# Recognition of a Pedobacter NTF2 family protein by a minibinder

The target is a nuclear transport factor 2 family protein from Pedobacter, possibly a single domain of it, and the binder is a 72-residue minibinder. All structures and binding effects described here are predicted by computation, not measured in a laboratory.

Target sequence: MSTILPNPRLNKVHDFNQAITLRFRGEISKADINEVSGSLHQDFIMVTPDGSVKKQEDLATWLPTVFGTKPGFSAVTGQFIVSYSADHMAIIVYHEMQKPPLATNNRRSNALFIADGEGKITWRHLQGTWL

Starting binder: SLLDEFREVVEEVLKEKPDLKIVKVEKGKDKYGNIVYVAYLKDKENVYAVIFTPPPTNPLVFFFELLKELLQ

This is the structural model for those sequences.
Amino acid sequence: MSTILPNPRLNKVHDFNQAITLRFRGEISKADINEVSGSLHQDFIMVTPDGSVKKQEDLATWLPTVFGTKPGFSAVTGQFIVSYSADHMAIIVYHEMQKPPLATNNRRSNALFIADGEGKITWRHLQGTWL
Amino acid sequence: SLLDEFREVVEEVLKEKPDLKIVKVEKGKDKYGNIVYVAYLKDKENVYAVIFTPPPTNPLVFFFELLKELLQ
């Protein structure tokens, strides 16, 4: 996990988005991208801005296939808000902007992180809305 | 330095955002070995961060365009 920000959940958001960026650019190995999908909760759900539901297994199957498919892909994340925080869960709201070679995508996302009985933080849910 | 230039881009974007102020900017490195730039900004109610990984080409144009859209 990166140590860019004090809150480890924000670093997990960065690591996930950066790994995907590097995968699109053809700059991260299959083993490293499999580690990213493997770090998600086994019941992880992503609701895409189009309304599609992707499970952890769907991401684990999809991410290896996108190697080098967007050579100029860039992204920025920011405007992090901890909208809820408790001992065993937190909700992070953030803005994500992606710039593939031909178009810019802009979304606001919320992420649910949970902690297990040993305090390990896992990503449980992600939902985005187009801006 | 690119950090100094990043700060200048943030300052330029904030000219249109009088309620936002720079707390600091800094350079960091993520777990993949990439250099990242972080701007900590505040308004009356919140302090929040923007994390930015420069593209291989035209990083200042990229910073300006995306930061401006991010902060609208």
């Amino acid at each position: 996990m990166s140590t860019i920000l004090p809150n480890p959940r924000l670093n997990k958001v960065h690591d996930f988005n950066q790994a995907i960026t590097l995968r699109f650019r053809g700059e991260i190995s299959k083993a490293d991208i499999n580690e990213v999908s493997g770090s998600l909760h086994q019941d992880f759900i992503m609701v895409t801005p189009d309304g599609s539901v992707k499970k952890q297994e769907d991401l684990a199957t999809w991410l290896p296939t996108v190697f080098g498919t967007k050579p100029g892909f860039s992204a920025v994340t920011g405007q992090f808000i901890v909208s809820y925080s408790a001992d065993h869960m937190a909700i992070i709201v953030y803005h994500e902007m992606q710039k593939p070679p031909l178009a810019t995508n802009n979304r606001r996302s919320n992420a649910l992180f949970i902690a297990d009985g040993e305090g390990k933080i896992t990503w449980r849910h992600l939902q985005g809305t187009w801006l | 330095s690119l950090l100094d230039e990043f700060r200048e881009v943030v300052e330029e974007v904030l000219k249109e955002k009088p309620d936002l102020k720079i707390v600091k900017v800094e350079k960091g490195k993520d777990k993949y070995g990439n250099i990242v730039y972080v701007a900590y900004l505040k308004d009356k109610e919140n302090v929040y961060a923007v994390i930015f990984t420069p593209p291989p080409t035209n990083p200042l144009v990229f910073f300006f365009e995306l930061l401006k859209e991010l902060l609208q």

The starting design sits edge to edge with a target strand, the backbones of binder A49 and I51 hydrogen-bonding to target Q79 and T77. On one side of this pairing, binder D30, K31 and Y32 meet the target's N-terminus and the helix bearing H14 to L22. On the other, the binder's second helix lays L66, E69 and L70 across target V76, H95 and M97.

Each trial mutates the incumbent, the best design so far, and is compared with it.

## Trial 1: L70Y

With L70Y in place, the binder is predicted to outperform the incumbent. Leucine, in the second helix, touches target H95 and M97 and bonds to Q79 through its backbone. Tyrosine gives up that bond but also lies against target V76, G78 and Q79, and hydrogen-bonds to the backbone at G78 and H95. A broad ring with a polar tip seems to suit this mixed surface. L70Y is carried forward.

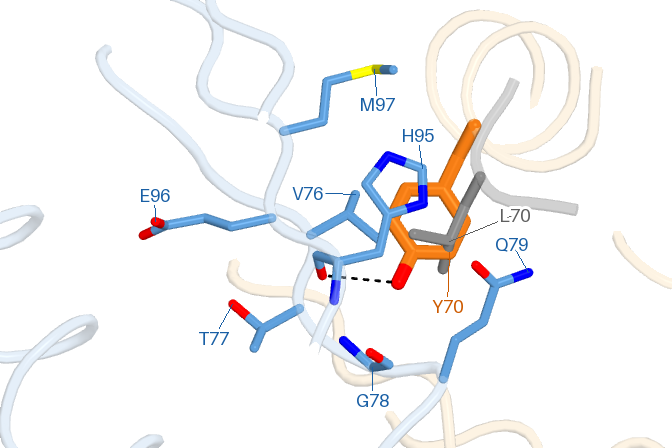
L70Y near target G78, H95 and M97, with the old side chain gray, the new one orange and target residues blue. Here and below, any dashes link polar atoms that lie close in one sampled model; only those that persist from model to model count as bonds in the text.

## Trial 2: E69Q

Variant E69Q shows no predicted change in affinity. Glutamate and glutamine both rest against target M97 from the second helix, suggesting that the charge adds little here. The incumbent stays.

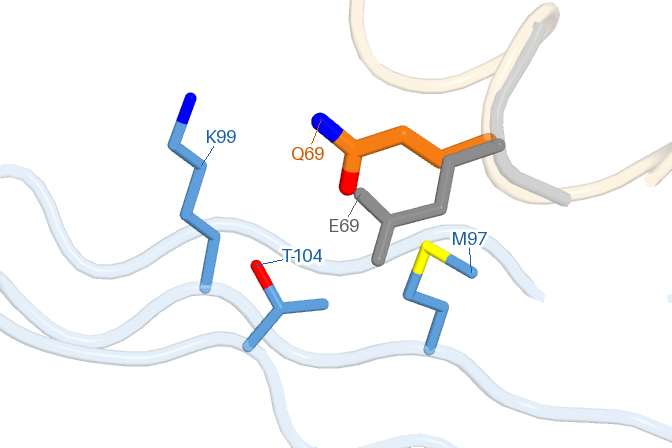
E69Q beside target M97, K99 and T104.

## Trial 3: K31R, F62Y, E69R and Y70W

With K31R, F62Y, E69R and Y70W in place, predicted binding is far weaker than the incumbent's. The variant has no reliable placement on the target. Previously, binder K31 touches target M1 and D15, F62 touches S74, and E69 and Y70 share M97. Tryptophan may be too bulky for the tyrosine's site, and arginine at 69 brings positive charge near target K99, but no one mutation can be blamed. All are discarded.

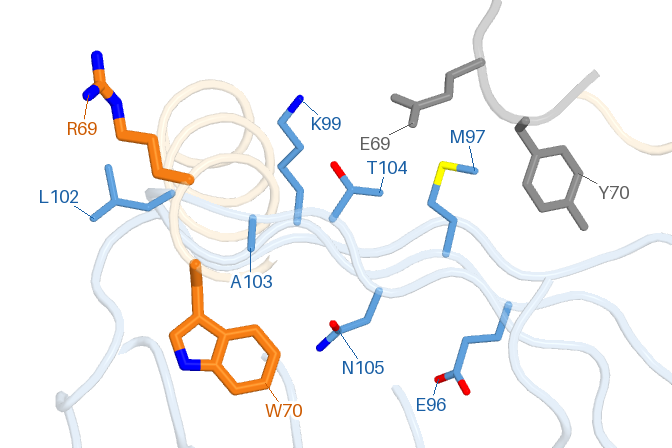
Y70W and E69R, overlaid on the earlier pose, near target M97, K99 and T104.

## Trial 4: Y48L, V50A, P54R and L71S

Carrying Y48L, V50A, P54R and L71S, the modelled complex appears far less stable than the incumbent. Its docking becomes uncertain. In the incumbent, binder Y48 leans on target Q79, the backbone of P54 bonds to R25, and V50 and L71 only graze the target. Three nonpolar or aromatic side chains shrink at once, which could undermine the binder's own fold, although the cause is unresolved. None is kept.

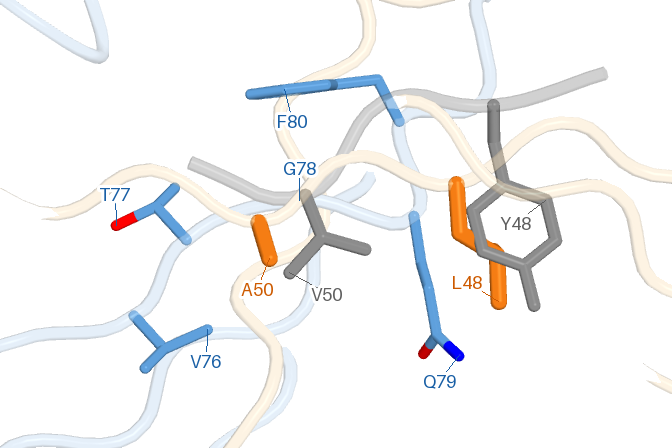
Y48L and V50A, overlaid on the earlier pose, along target V76 to F80.

## Trial 5: L66W

L66W probably makes binding far looser than the incumbent's, according to the prediction. Leucine, in the second helix, fits against target V76 and K99, whereas the tryptophan variant finds no dependable binding mode. The indole is plausibly too large to sit between helix and sheet. L66 stays.

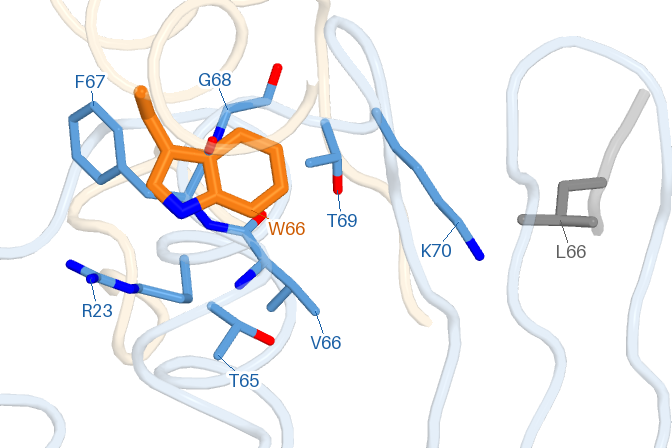
L66W, overlaid on the earlier pose, with target R23 and T65 to K70.

## Trial 6: I51R

The computed verdict on I51R is that binding worsens greatly. Isoleucine, in the pairing strand, bonds through its backbone to target T77 and nestles among L5, H14 and F80. With arginine, no convincing complex emerges, probably because a long, charged side chain is ill suited to this largely nonpolar recess. The mutation is dropped.

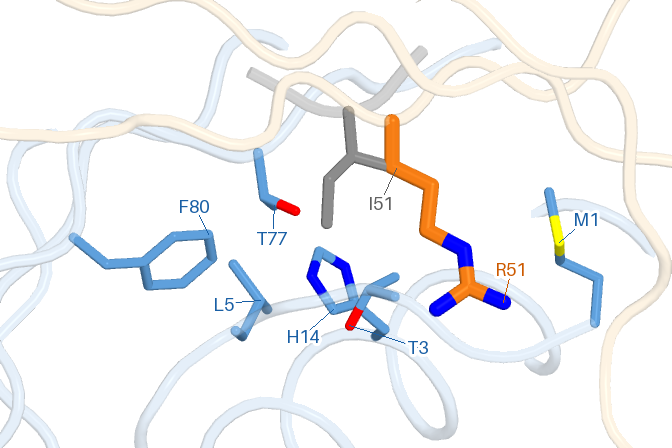
I51R among target L5, H14, T77 and F80.

## Trial 7: I51Q

With I51Q in place, the binder is predicted to underperform the incumbent by a wide margin. Again no trustworthy arrangement replaces isoleucine's contacts with target L5, H14 and F80. Glutamine is neutral, so charge alone cannot explain both results. The site seems to want a nonpolar side chain, perhaps with the beta-branching that favors strands. I51 stays.

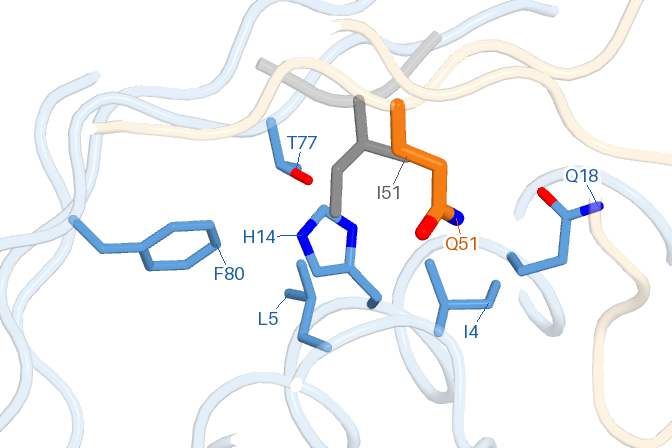
I51Q among target L5, H14, Q18 and F80.

## Trial 8: N34Q

Variant N34Q brings a predicted gain in affinity. Both amides, in the binder's second strand, touch target L22, while nearby binder D30 picks up contacts with target I4 and H14. The extra methylene may let this region settle more closely, though the unchanged partner at position 34 does not itself explain the gain. N34Q joins L70Y in the incumbent.

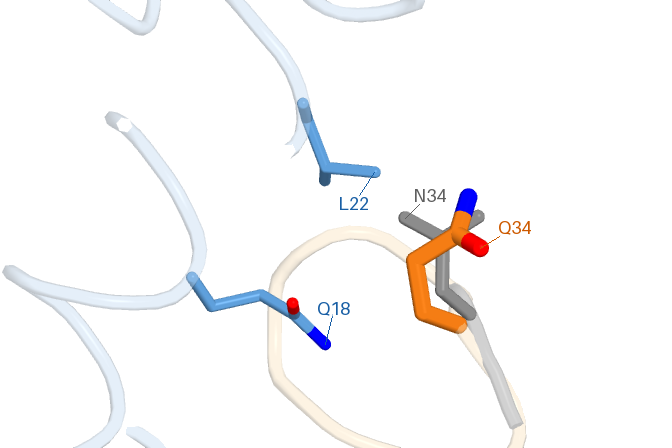
N34Q beside target Q18 and L22.

## Trial 9: Y70L

With Y70L in place, binding is expected to be weaker than the incumbent's. The restored leucine keeps target H95 and M97 and regains its backbone bond to Q79, but loses V76 and the hydrogen bonds at G78 and H95. Binder E69 also loses a salt bridge to target K99. The reversal agrees with trial 1, and Y70 stays.

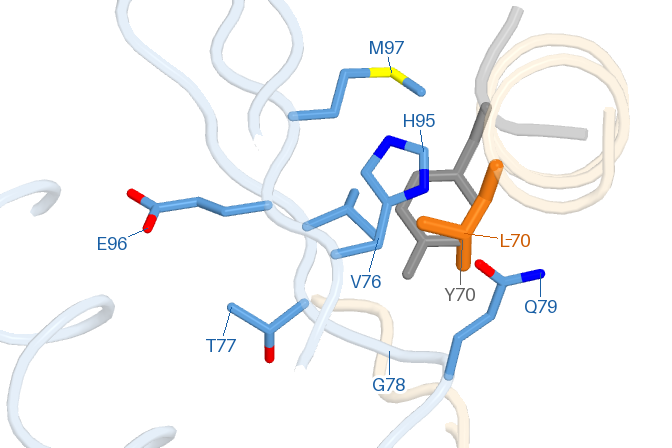
Y70L near target V76, G78, H95 and M97.

## Trial 10: A49Q, V50A, T53V and E69N

Carrying A49Q, V50A, T53V and E69N, the modelled complex appears less stable than the incumbent. Binder position 49 keeps its backbone pairing with target Q79, and position 50 remains marginal. Valine at 53 still touches target Q18 but lacks threonine's hydrogen bonds to Q18 and R25. Asparagine at 69 keeps target M97 but loses the salt bridge to K99. These polar losses may contribute, but their shares cannot be separated. The set is dropped.

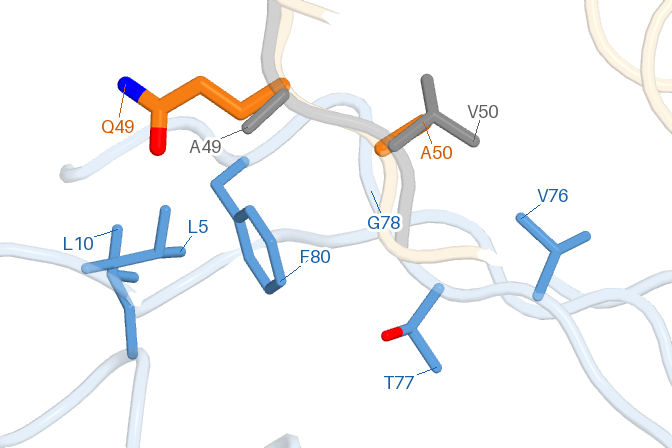
A49Q and V50A near target L5, V76, G78 and F80.

## Trial 11: T53K

The prediction flags T53K as probably looser than the incumbent. Threonine, in the loop after the pairing strand, hydrogen-bonds to target Q18 and, through its backbone, to R25. Lysine still touches both and gains a salt bridge to target E27, but it forfeits those bonds and sets its charge close to R25. The new ion pair apparently does not repay these costs. T53 stays.

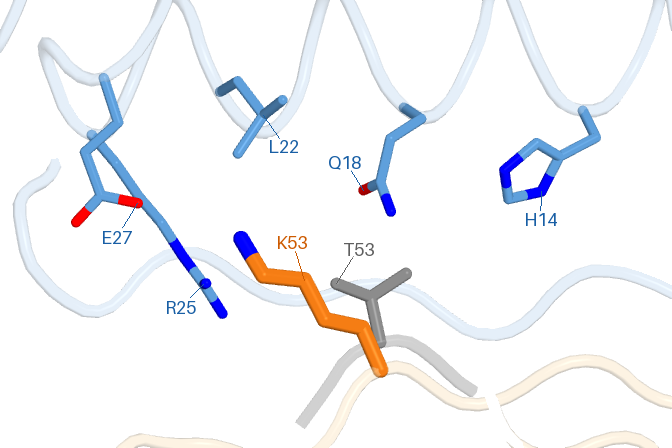
T53K near target Q18, R25 and E27.

## Trial 12: Y32F

The computed verdict on Y32F is that binding holds steady. From its loop, phenylalanine covers the same target residues as tyrosine, namely D15, Q18, A19, L22 and I28, and loses only the hydrogen bond to the D15 backbone. The ring seems to matter more than its hydroxyl. The incumbent keeps Y32.

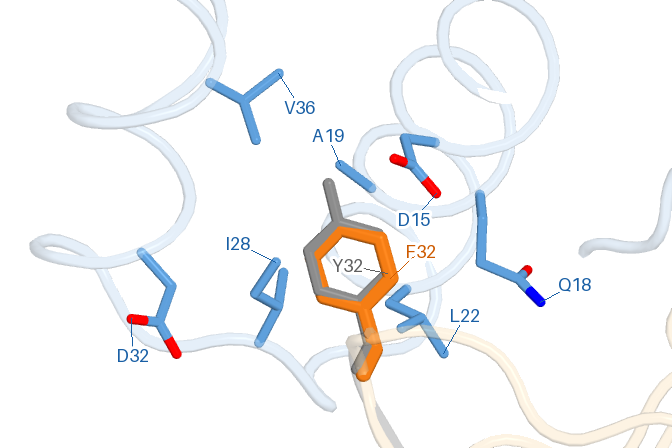
Y32F against target D15, A19, L22 and I28.

## Trial 13: Y70E

With Y70E in place, the binder is predicted to fall far short of the incumbent. Glutamate touches target G78, Q79 and H95 and hydrogen-bonds to the last two, but loses tyrosine's contacts with V76 and M97. Binder L66 and E69 also let go of target K99. Polar bonds evidently cannot replace the nonpolar coverage, and Y70 stays.

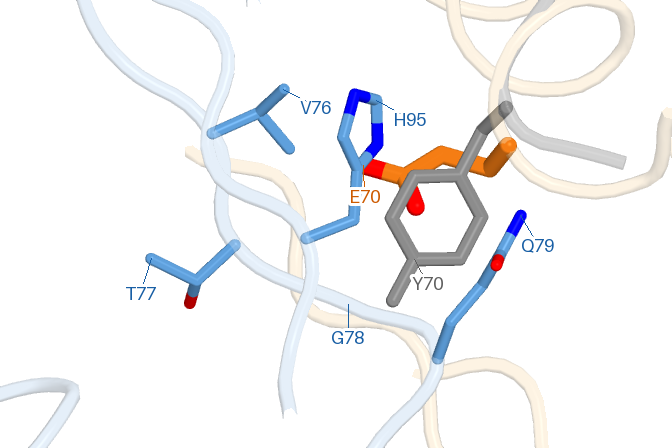
Y70E near target G78, Q79 and H95, with the old binder overlaid on the new pose.

## Trial 14: V36L

Variant V36L gives a predicted loss in affinity. Valine, in the second strand, touches target I4, and leucine reaches H14 as well. However, binder D30 loses target I4 and binder K31 loses target M1. The longer side chain may nudge the neighboring loop off the target's N-terminus. V36 stays.

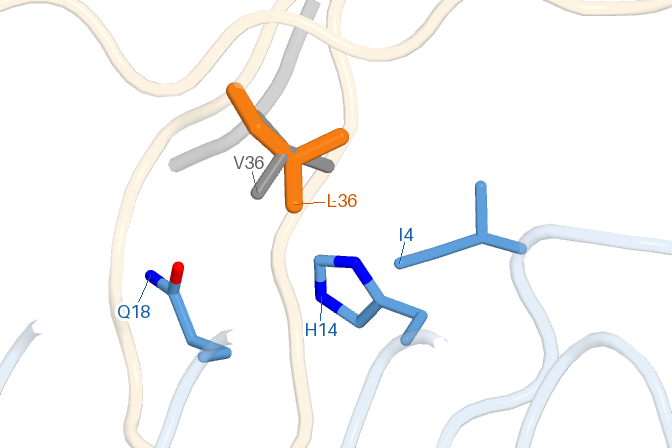
V36L beside target I4, H14 and Q18.

## Trial 15: K31Q, I51V, F52V and F62Q

With K31Q, I51V, F52V and F62Q in place, predicted binding is stronger than the incumbent's. Glutamine at 31 trades a salt bridge with target E35 for a hydrogen bond to the M1 backbone. Valine at 51 keeps target L5 and the T77 pairing but no longer reaches H14 or F80. Valine at 52 still touches target V76, and position 62, which only brushed target S74, now has no lasting contact.

Two valines may favor the pairing strand's conformation, but the contacts do not clearly explain the gain, and no mutation is tested alone. All four are carried forward.

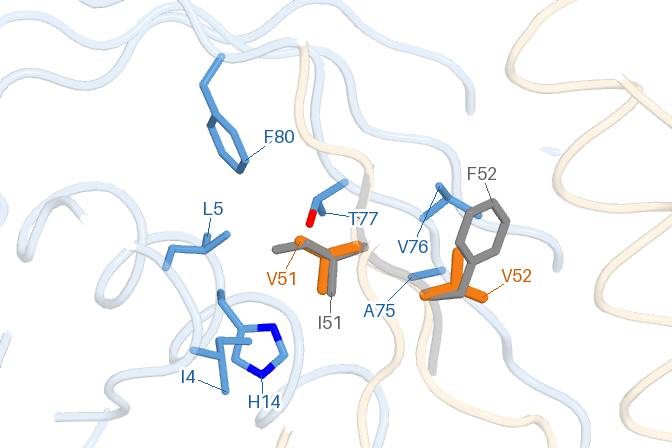
I51V and F52V near target L5, V76, T77 and F80.

## Trial 16: Y32F, Q34V, V38I and Y70W

Carrying Y32F, Q34V, V38I and Y70W, the modelled complex appears far less stable than the incumbent. The variant cannot be docked with any certainty. Beforehand, binder Y32 and Q34 cover target L22, V38 skims I4 and L5, and Y70 bonds at G78 and H95. Y32F was neutral alone, and Y70W also featured in trial 3, so suspicion falls on the tryptophan, without proof. None is kept.

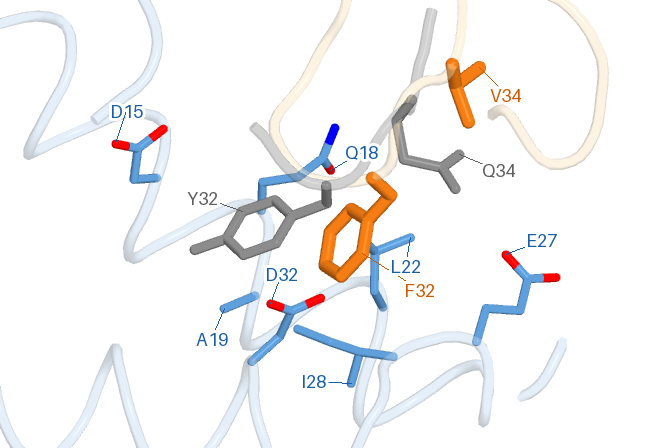
Y32F and Q34V, overlaid on the earlier pose, near target Q18, L22 and I28.

## Trial 17: Y70F

Y70F is flagged by the prediction as probably far looser than the incumbent. Removing the hydroxyl that bonds at target G78 and H95 leaves no well-defined complex. Leucine also lacks that group yet stayed docked in earlier designs, so the bonds are not indispensable in themselves. A rigid ring may fit here only when its tip is anchored. Y70 stays.

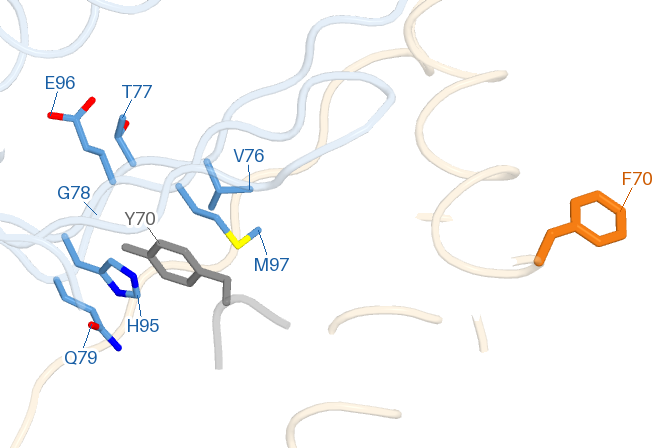
Y70F, overlaid on the earlier pose, near target G78, H95 and M97.

## Trial 18: Y32S

The computed verdict on Y32S is that binding worsens sharply. Tyrosine spreads over target D15, Q18, A19, L22, I28 and D32, whereas serine only just reaches Q18 and L22. Taken with trial 12, this suggests that the patch needs a ring's broad surface. Y32 stays.

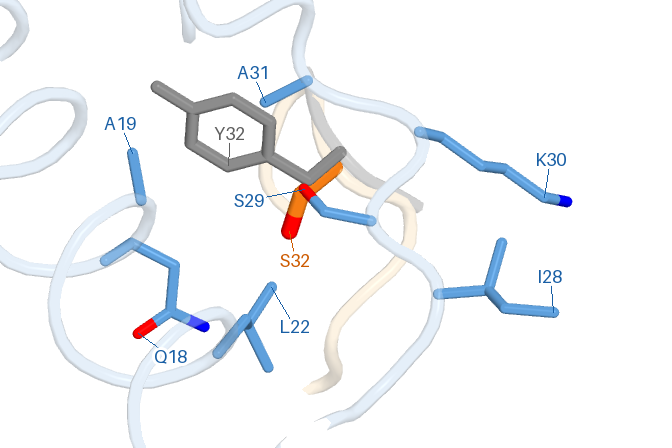
Y32S near target Q18, A19, L22 and I28.

## Trial 19: Y70D

With Y70D in place, the binder is predicted to underperform the incumbent severely. It adopts a different pose, in which aspartate leaves tyrosine's site at target V76, H95 and M97 to touch I114 and form a salt bridge with R124. A short, charged side chain seems unable to hold the original site. The mutation is dropped.

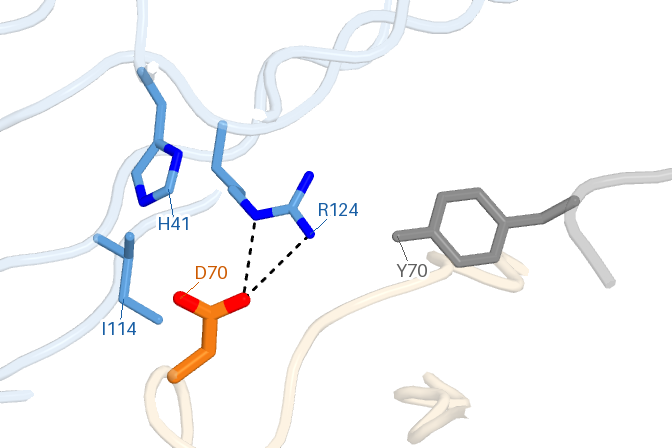
Y70D near target H41, I114 and R124, with the old binder overlaid on the new pose.

## What the target wants

The best design is the incumbent from trial 15, carrying K31Q, N34Q, I51V, F52V, F62Q and L70Y. Its modelled interface is confident, and it is predicted to bind far better than the starting design.

Final binder: SLLDEFREVVEEVLKEKPDLKIVKVEKGKDQYGQIVYVAYLKDKENVYAVVVTPPPTNPLVQFFELLKEYLQ

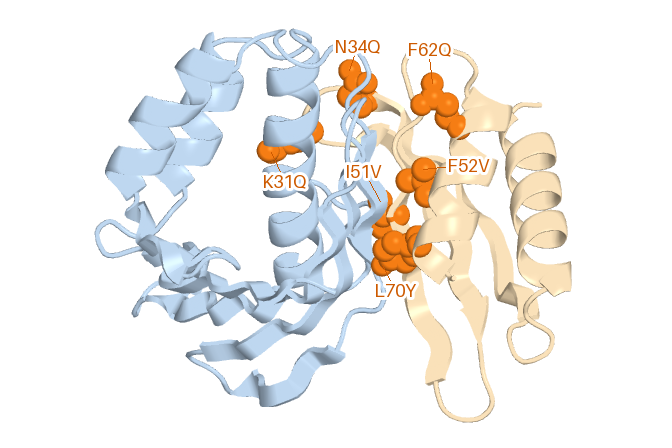
The final complex, with the target pale blue, the binder pale orange and the side chains changed from the start as orange spheres.

The predictions favor a backbone pairing of binder positions 49 and 51 with target Q79 and T77, flanked by two aromatic anchors. Binder position 70 wants tyrosine, whose ring covers target V76, H95 and M97 while its hydroxyl bonds to the backbone. Position 32 accepts tyrosine or phenylalanine over target A19, L22 and I28. Between them, position 51 wants a branched nonpolar residue, valine or isoleucine, against target L5. Among the supporting binder residues, the models prefer glutamine at 34, valine at 36, threonine at 53 and leucine at 66, and accept glutamate or glutamine at 69.

They disfavor polar or charged side chains at binder position 51, extra bulk at 36 and 66, lysine at 53 beside target R25, serine at 32, and every tested replacement for tyrosine at 70.